Client: The target is an Smr domain-containing protein from Ignavibacteriota: MHNYIYTLDIAHPPVSSDEAEVIMQVEVRKIRNSSSLRVLKIIHGYGSGGRGGTLKTTIRNWLFENRSSFRCMIDGEQANIYNEDIQQMLRECGHNADTDLRSPNRGITIVWVK

The starting minibinder is: MDEKEEEERAERLAKIFVKLFERYPDADFDTIAEALVVKIKRKNKSHKSLIAKILKKAAKYKNKKIRSAVTKFLMKKLAA

Here is the predicted structure of the unmutated complex.
Amino acid sequence: MHNYIYTLDIAHPPVSSDEAEVIMQVEVRKIRNSSSLRVLKIIHGYGSGGRGGTLKTTIRNWLFENRSSFRCMIDGEQANIYNEDIQQMLRECGHNADTDLRSPNRGITIVWVK
Amino acid sequence: MDEKEEEERAERLAKIFVKLFERYPDADFDTIAEALVVKIKRKNKSHKSLIAKILKKAAKYKNKKIRSAVTKFLMKKLAA
Repeated sequence: MHNYIYTLDIAHPPVSSDEAEVIMQVEVRKIRNSSSLRVLKIIHGYGSGGRGGTLKTTIRNWLFENRSSFRCMIDGEQANIYNEDIQQMLRECGHNADTDLRSPNRGITIVWVK
Repeated sequence: MDEKEEEERAERLAKIFVKLFERYPDADFDTIAEALVVKIKRKNKSHKSLIAKILKKAAKYKNKKIRSAVTKFLMKKLAA
């Protein structure tokens, strides 16, 4: 029962965009220094009304700007059994029961740190 | 460069620093402070005065752990 995925919820309650950027640096560093964690699943929400949430935009922009610091980022909307990055992650890190790896979720982003 | 605007920005960022320290009570102070410094530097050129103001304002909060951590950081990063 090895769970290499850490779930970070910054949407309940929501944090400010400035807080989110600092939290991202802390959390990615924590995963990088962990002996057992390898993946960060971020719950940021997506906003109502179809505009997308400010947190979602902030997180995904931060991840893109810092993408050299991790293996890849996977938009929650792209999570399914055919996603090539998820399949490679499962091969290297092992099986994981998290349903967000198999079902799209626009309120999350999955970061394969190491 | 408005001094009032800089003080307001320092106060807002100090509150964020305190919130982050409360969120990560076991985290090393340097980890949180370094992350804040990286964020500030990414937006513009280095602003040691602003960082010092942020940390001094955070030190005045009544959280004993934060006061001790800020004092240690100031002795280490800004005095050198």

Consultant: Every structure and outcome here comes from a computer prediction, with nothing measured in a lab.

Client: What happens if the binder gets I to K at position 16, K to L at 19 and Y to Q at 24?

Consultant: That mutant is predicted to bind far worse. In the starting design, I16 rests against target D18 and E19, K19 grazes target E19, and Y24 lies against target V26 and hydrogen-bonds to E27. The mutant cannot be placed reliably, so its contacts are unknown and no single swap can be blamed.

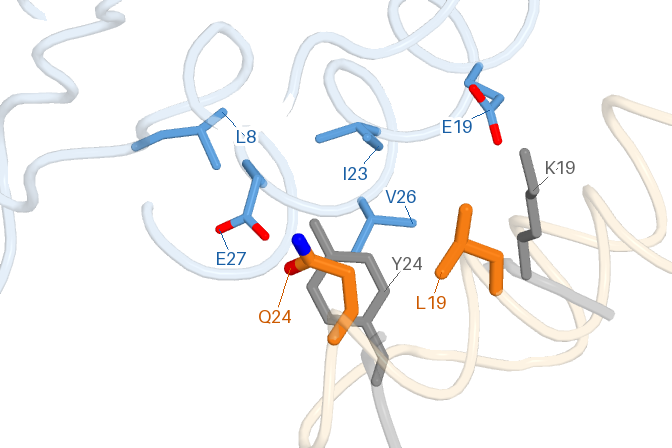
Y to Q at 24 and K to L at 19 near target E19, V26 and E27, with old side chains gray, new ones orange and target residues blue. The close-ups each come from a single predicted structure, whose polar contacts are dashed; some don't hold up in repeat predictions, and the text doesn't count them.

Client: How about L to P at position 20, R to Q at 23 and K to E at 39?

Consultant: It is far less likely to bind, by the model, and its position is uncertain. Originally, L20 covers target V22 and I23, R23 hydrogen-bonds to the backbone of target D9, and K39 forms salt bridges with target D18 and E21. Proline may disrupt the first helix, and glutamate may repel those acids.

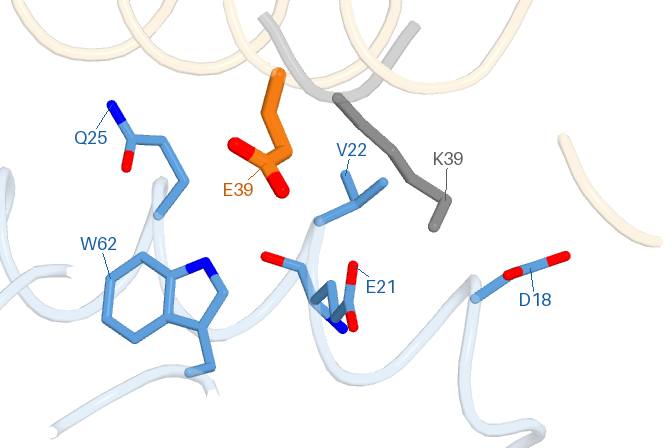
K to E at 39, with target D18, E21 and V22.

Client: And Y to F at position 24 alone?

Consultant: This is a poorer predicted binder, again without a dependable arrangement on the target. Phenylalanine keeps the ring but lacks the hydroxyl, which suggests that this loop residue's hydrogen bond to target E27 matters.

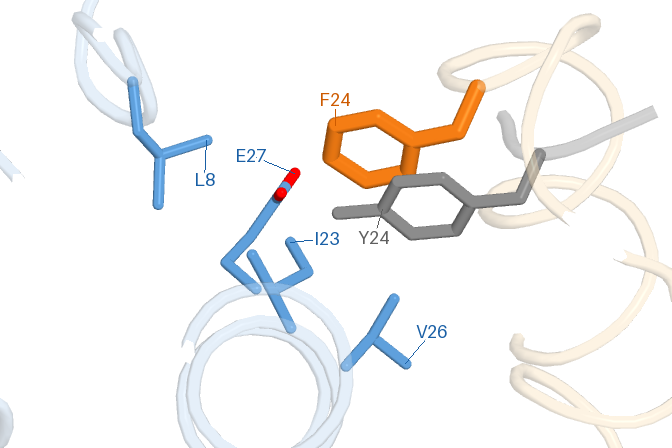
Y to F at 24, with target I23, V26 and E27.

Client: What does K to M at position 39 do?

Consultant: It is predicted to bind far better, and becomes the parent sequence. In the second helix, M39 gives up lysine's salt bridges but nestles against target D18, E21 and V22, while binder K43 now pairs with both acids. The likely benefit is nonpolar contact with the valine while charge pairing continues nearby.

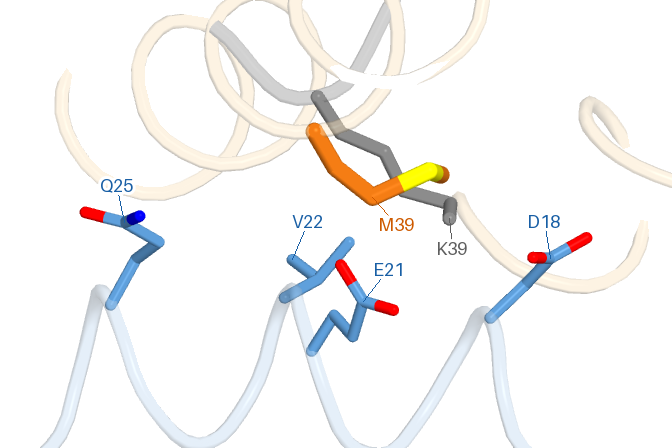
K to M at 39, with target D18, E21 and V22.

Client: What about L to F at position 36, I to L at 51 and T to V at 71?

Consultant: The mutant is more likely to bind, by the model, so all three swaps carry forward. F36 sits against target V22, which leucine only brushed, though binder L20 loses target I23 and binder R23 loses its hydrogen bond. Positions 51 and 71 make no lasting target contact. Better coverage of V22 is a plausible cause, but effects on the binder's fold could contribute.

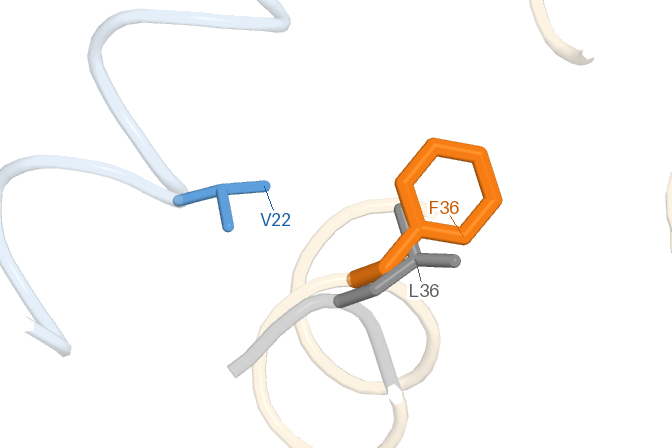
L to F at 36, with target V22.

Client: Does K to R at position 19 matter?

Consultant: Predicted binding is about the same, and the parent sequence stays. Either positive side chain forms a salt bridge with target E19.

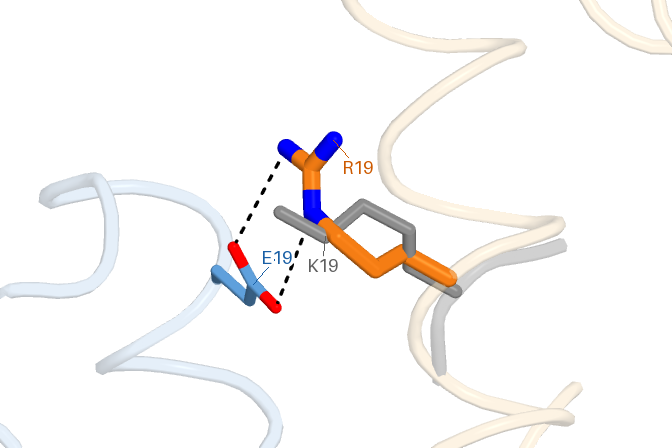
K to R at 19, with target E19.

Client: Suppose K to R at position 19 comes with F to Y at 29 and I to V at 32?

Consultant: That gives a better predicted binder and a new parent sequence. R19 keeps the salt bridge, position 29 stays off the target, and V32 skims target V22 and V26 as isoleucine did. These contacts don't explain the gain. Elsewhere, binder L20 regains target I23, binder T31 meets target V26, and binder D28 pairs with target K30, so the helices may sit slightly differently.

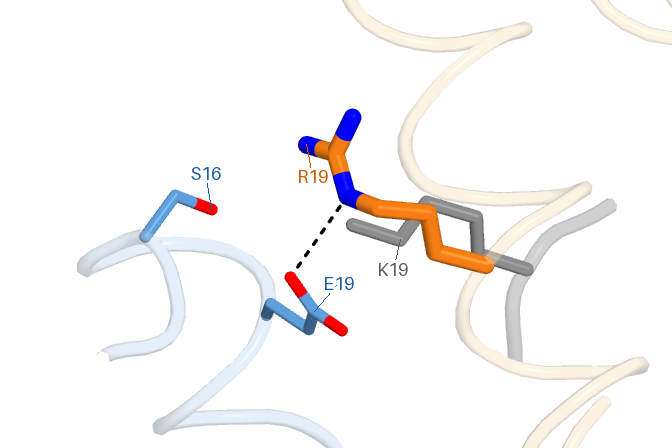
K to R at 19, with target S16 and E19.

Client: How does R to H at position 23 fare with R to N at 42 and K to R at 43?

Consultant: It is predicted to bind worse. H23 loses arginine's contact with target I23, and N42 loses a salt bridge to target E21, while R43 preserves the pairing with target D18 and E21. The shorter side chains may fall short of their partners.

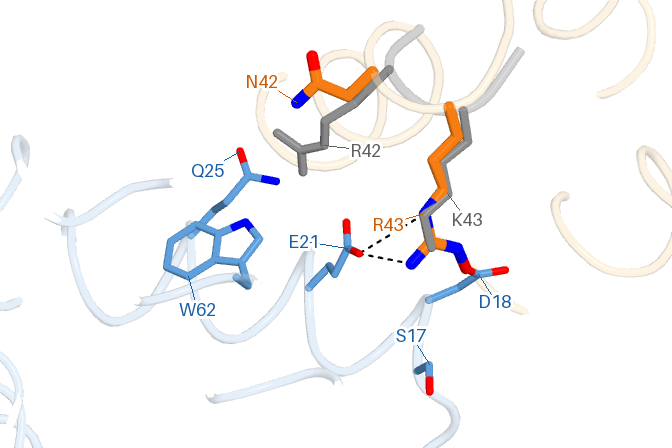
K to R at 43 and R to N at 42, with target D18, E21 and W62.

Client: And R to N at position 9, T to E at 31 and M to H at 39?

Consultant: This one is predicted to bind better and takes over as the parent sequence. E31 trades threonine's contact with target V26 for a salt bridge to target R29. H39 retains methionine's contact with target D18 and V22, touches E21 and hydrogen-bonds to D18. Position 9 has no stable target contact. The new polar bonds may outweigh the salt bridges that binder R42 and K43 lose, but neither swap is tested alone.

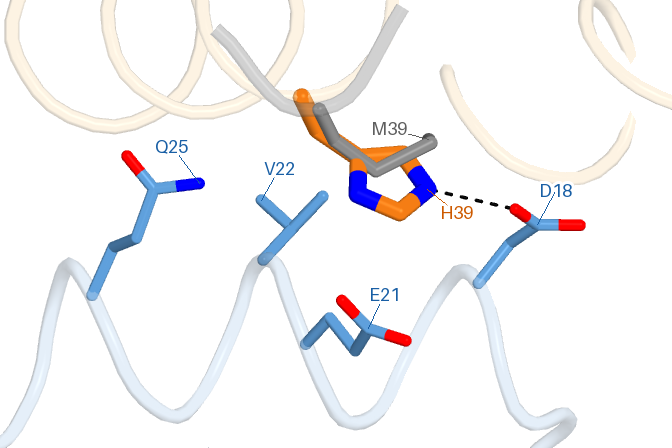
M to H at 39, with target D18, E21 and V22.

Client: What comes of R to K at position 12, A to V at 35 and R to K at 42?

Consultant: A much poorer predicted binder. K12 drops arginine's salt bridge to target D18, and K42 loses a faint contact with target W62 and N66. A35 sits against target Q25 and hydrogen-bonds to it through the backbone. V35 touches more of the target helix but loses that bond, and binder I16, L20 and F36 each lose contact. The extra bulk may wedge the helices apart.

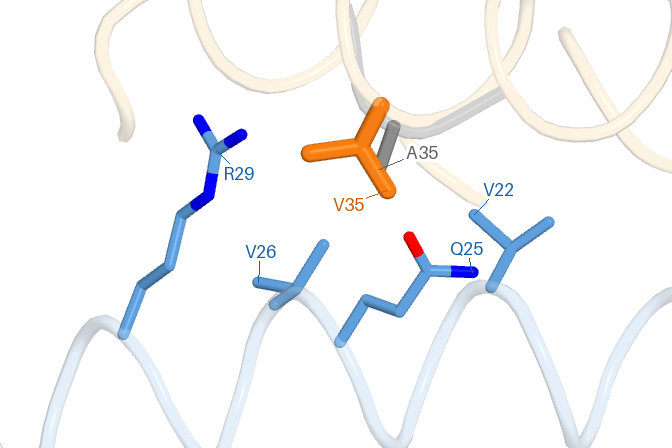
A to V at 35, with target V22, Q25, V26 and R29.

Client: What about A to G at position 35?

Consultant: By the model, it is less likely to bind. Glycine keeps the backbone hydrogen bond but loses the snug contact with target Q25. Alanine's methyl group probably fills a small space there, and may also steady the helix.

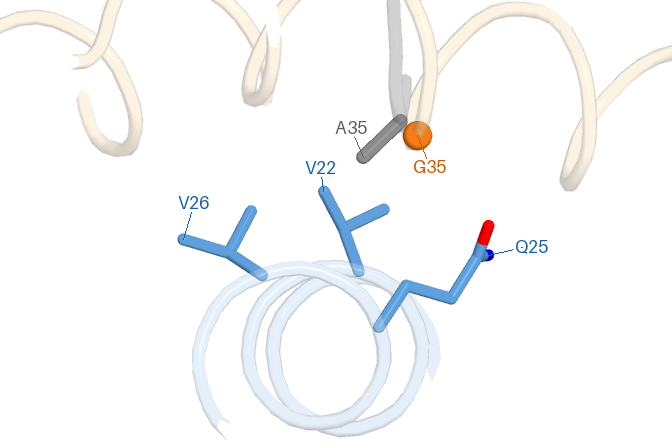
A to G at 35, with target V22, Q25 and V26.

Client: How about R to Y at position 23, D to E at 28 and R to N at 42?

Consultant: It is about as likely to bind, by the model, so the parent sequence stands. Y23 still lies against target I23 but lacks the hydrogen bond to target D9. E28 maintains the salt bridge to target K30, and N42 sheds only marginal contacts. The D9 bond seems dispensable in this combination.

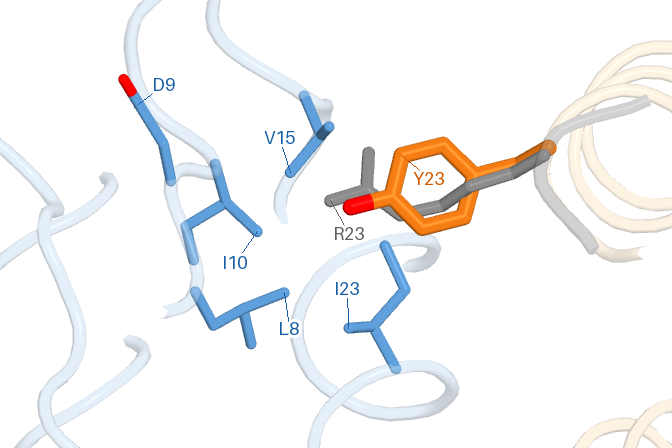
R to Y at 23, with target D9 and I23.

Client: And R to Q at position 23, D to G at 28 and A to Y at 35?

Consultant: The mutant is predicted to bind much worse. Q23 loses the bond to target D9 and hardly reaches target I23, while G28 cannot pair with target K30. Y35 hydrogen-bonds to target R29 but forfeits the backbone bond to target Q25. Crowding at 35 would fit, though the other losses could matter as much.

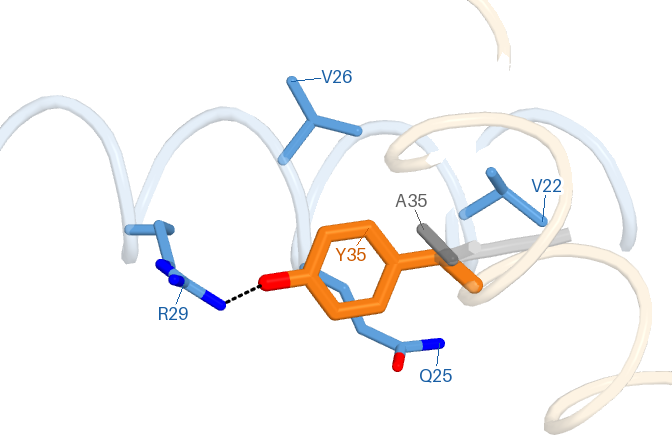
A to Y at 35, with target Q25, V26 and R29.

Client: What happens with L to Q at position 20, D to G at 28 and E to D at 34?

Consultant: It is a poorer predicted binder. Leucine spans target E19, V22 and I23, whereas Q20 reaches only V22. G28 loses the salt bridge to target K30, and the shorter D34 loses the one to target R29. Both weaker nonpolar contact and lost charge pairing could contribute.

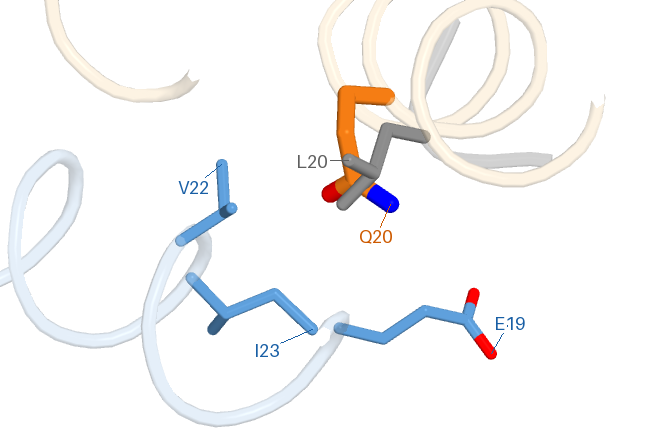
L to Q at 20, with target E19, V22 and I23.

Client: What about Y to E at position 24, D to Y at 28 and H to R at 39?

Consultant: That is far less likely to bind, by the model. E24 pairs with target K30, but replaces the hydrogen bond to target E27 with a close, probably repulsive, negative charge. Y28 leans against target V26, R29 and K30 without aspartate's salt bridge. R39 pairs with target E21 but leaves D18 and V22. The new contacts apparently fail to make up for the old ones.

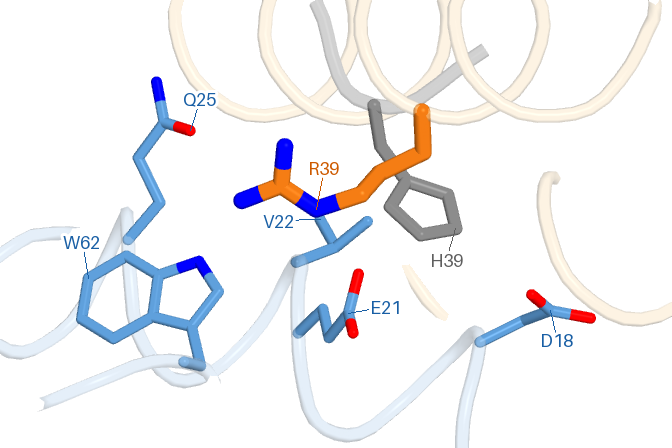
H to R at 39, with target D18, E21 and V22.

Client: And I to F at position 16, E to R at 31 and A to V at 35?

Consultant: It is predicted to bind far worse. F16 shifts from target D18 toward V22 and I23, and binder L20 loses target E19 and I23. R31 puts a positive charge beside target R29, where glutamate formed a salt bridge. V35 again loses the backbone bond to target Q25. Repulsion and crowding are both plausible.

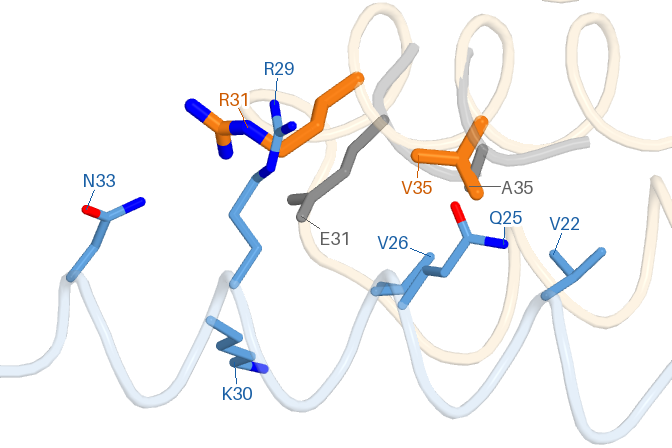
A to V at 35 and E to R at 31, with target Q25, V26 and R29.

Client: Which design is best overall?

Consultant: The mutant that introduced N9, E31 and H39. It is predicted to bind far better than the start, with a confidently modelled interface. Its sequence is: MDEKEEEENAERLAKIFVRLFERYPDADYDEVAEAFVVHIKRKNKSHKSLLAKILKKAAKYKNKKIRSAVVKFLMKKLAA

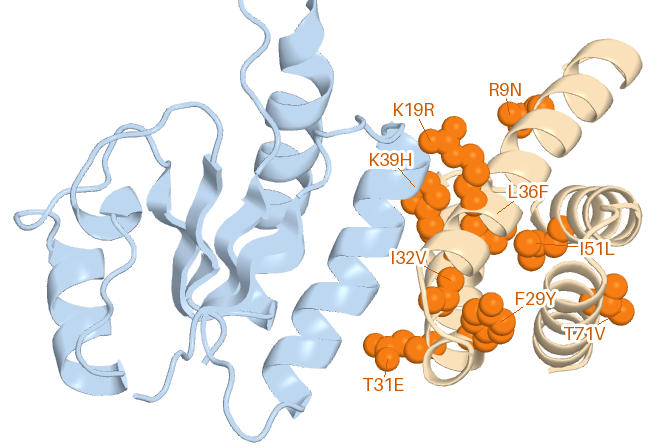
The final complex, with the target pale blue, the binder pale orange and side chains that differ from the start as orange spheres.

Client: So what does this target want from a binder?

Consultant: The predictions favor two helices laid against the target helix running from D18 to K30. Binder L20 and F36 cover target V22, with I16 alongside. Single swaps give the clearest evidence: tyrosine at binder position 24 for target E27, alanine over glycine at 35 against target Q25, and methionine over lysine at 39. Histidine at 39, which also reaches target V22, serves in the best design.

Around this core, the predictions favor complementary charges: positive at binder positions 12, 19 and 43 for target D18, E19 and E21, and negative at 28, 31 and 34 for target K30 and R29. Although the evidence comes from combined swaps, they argue against bulk at 35, proline or glutamine at 20, charged residues at 39, and like charges facing target E27 or R29.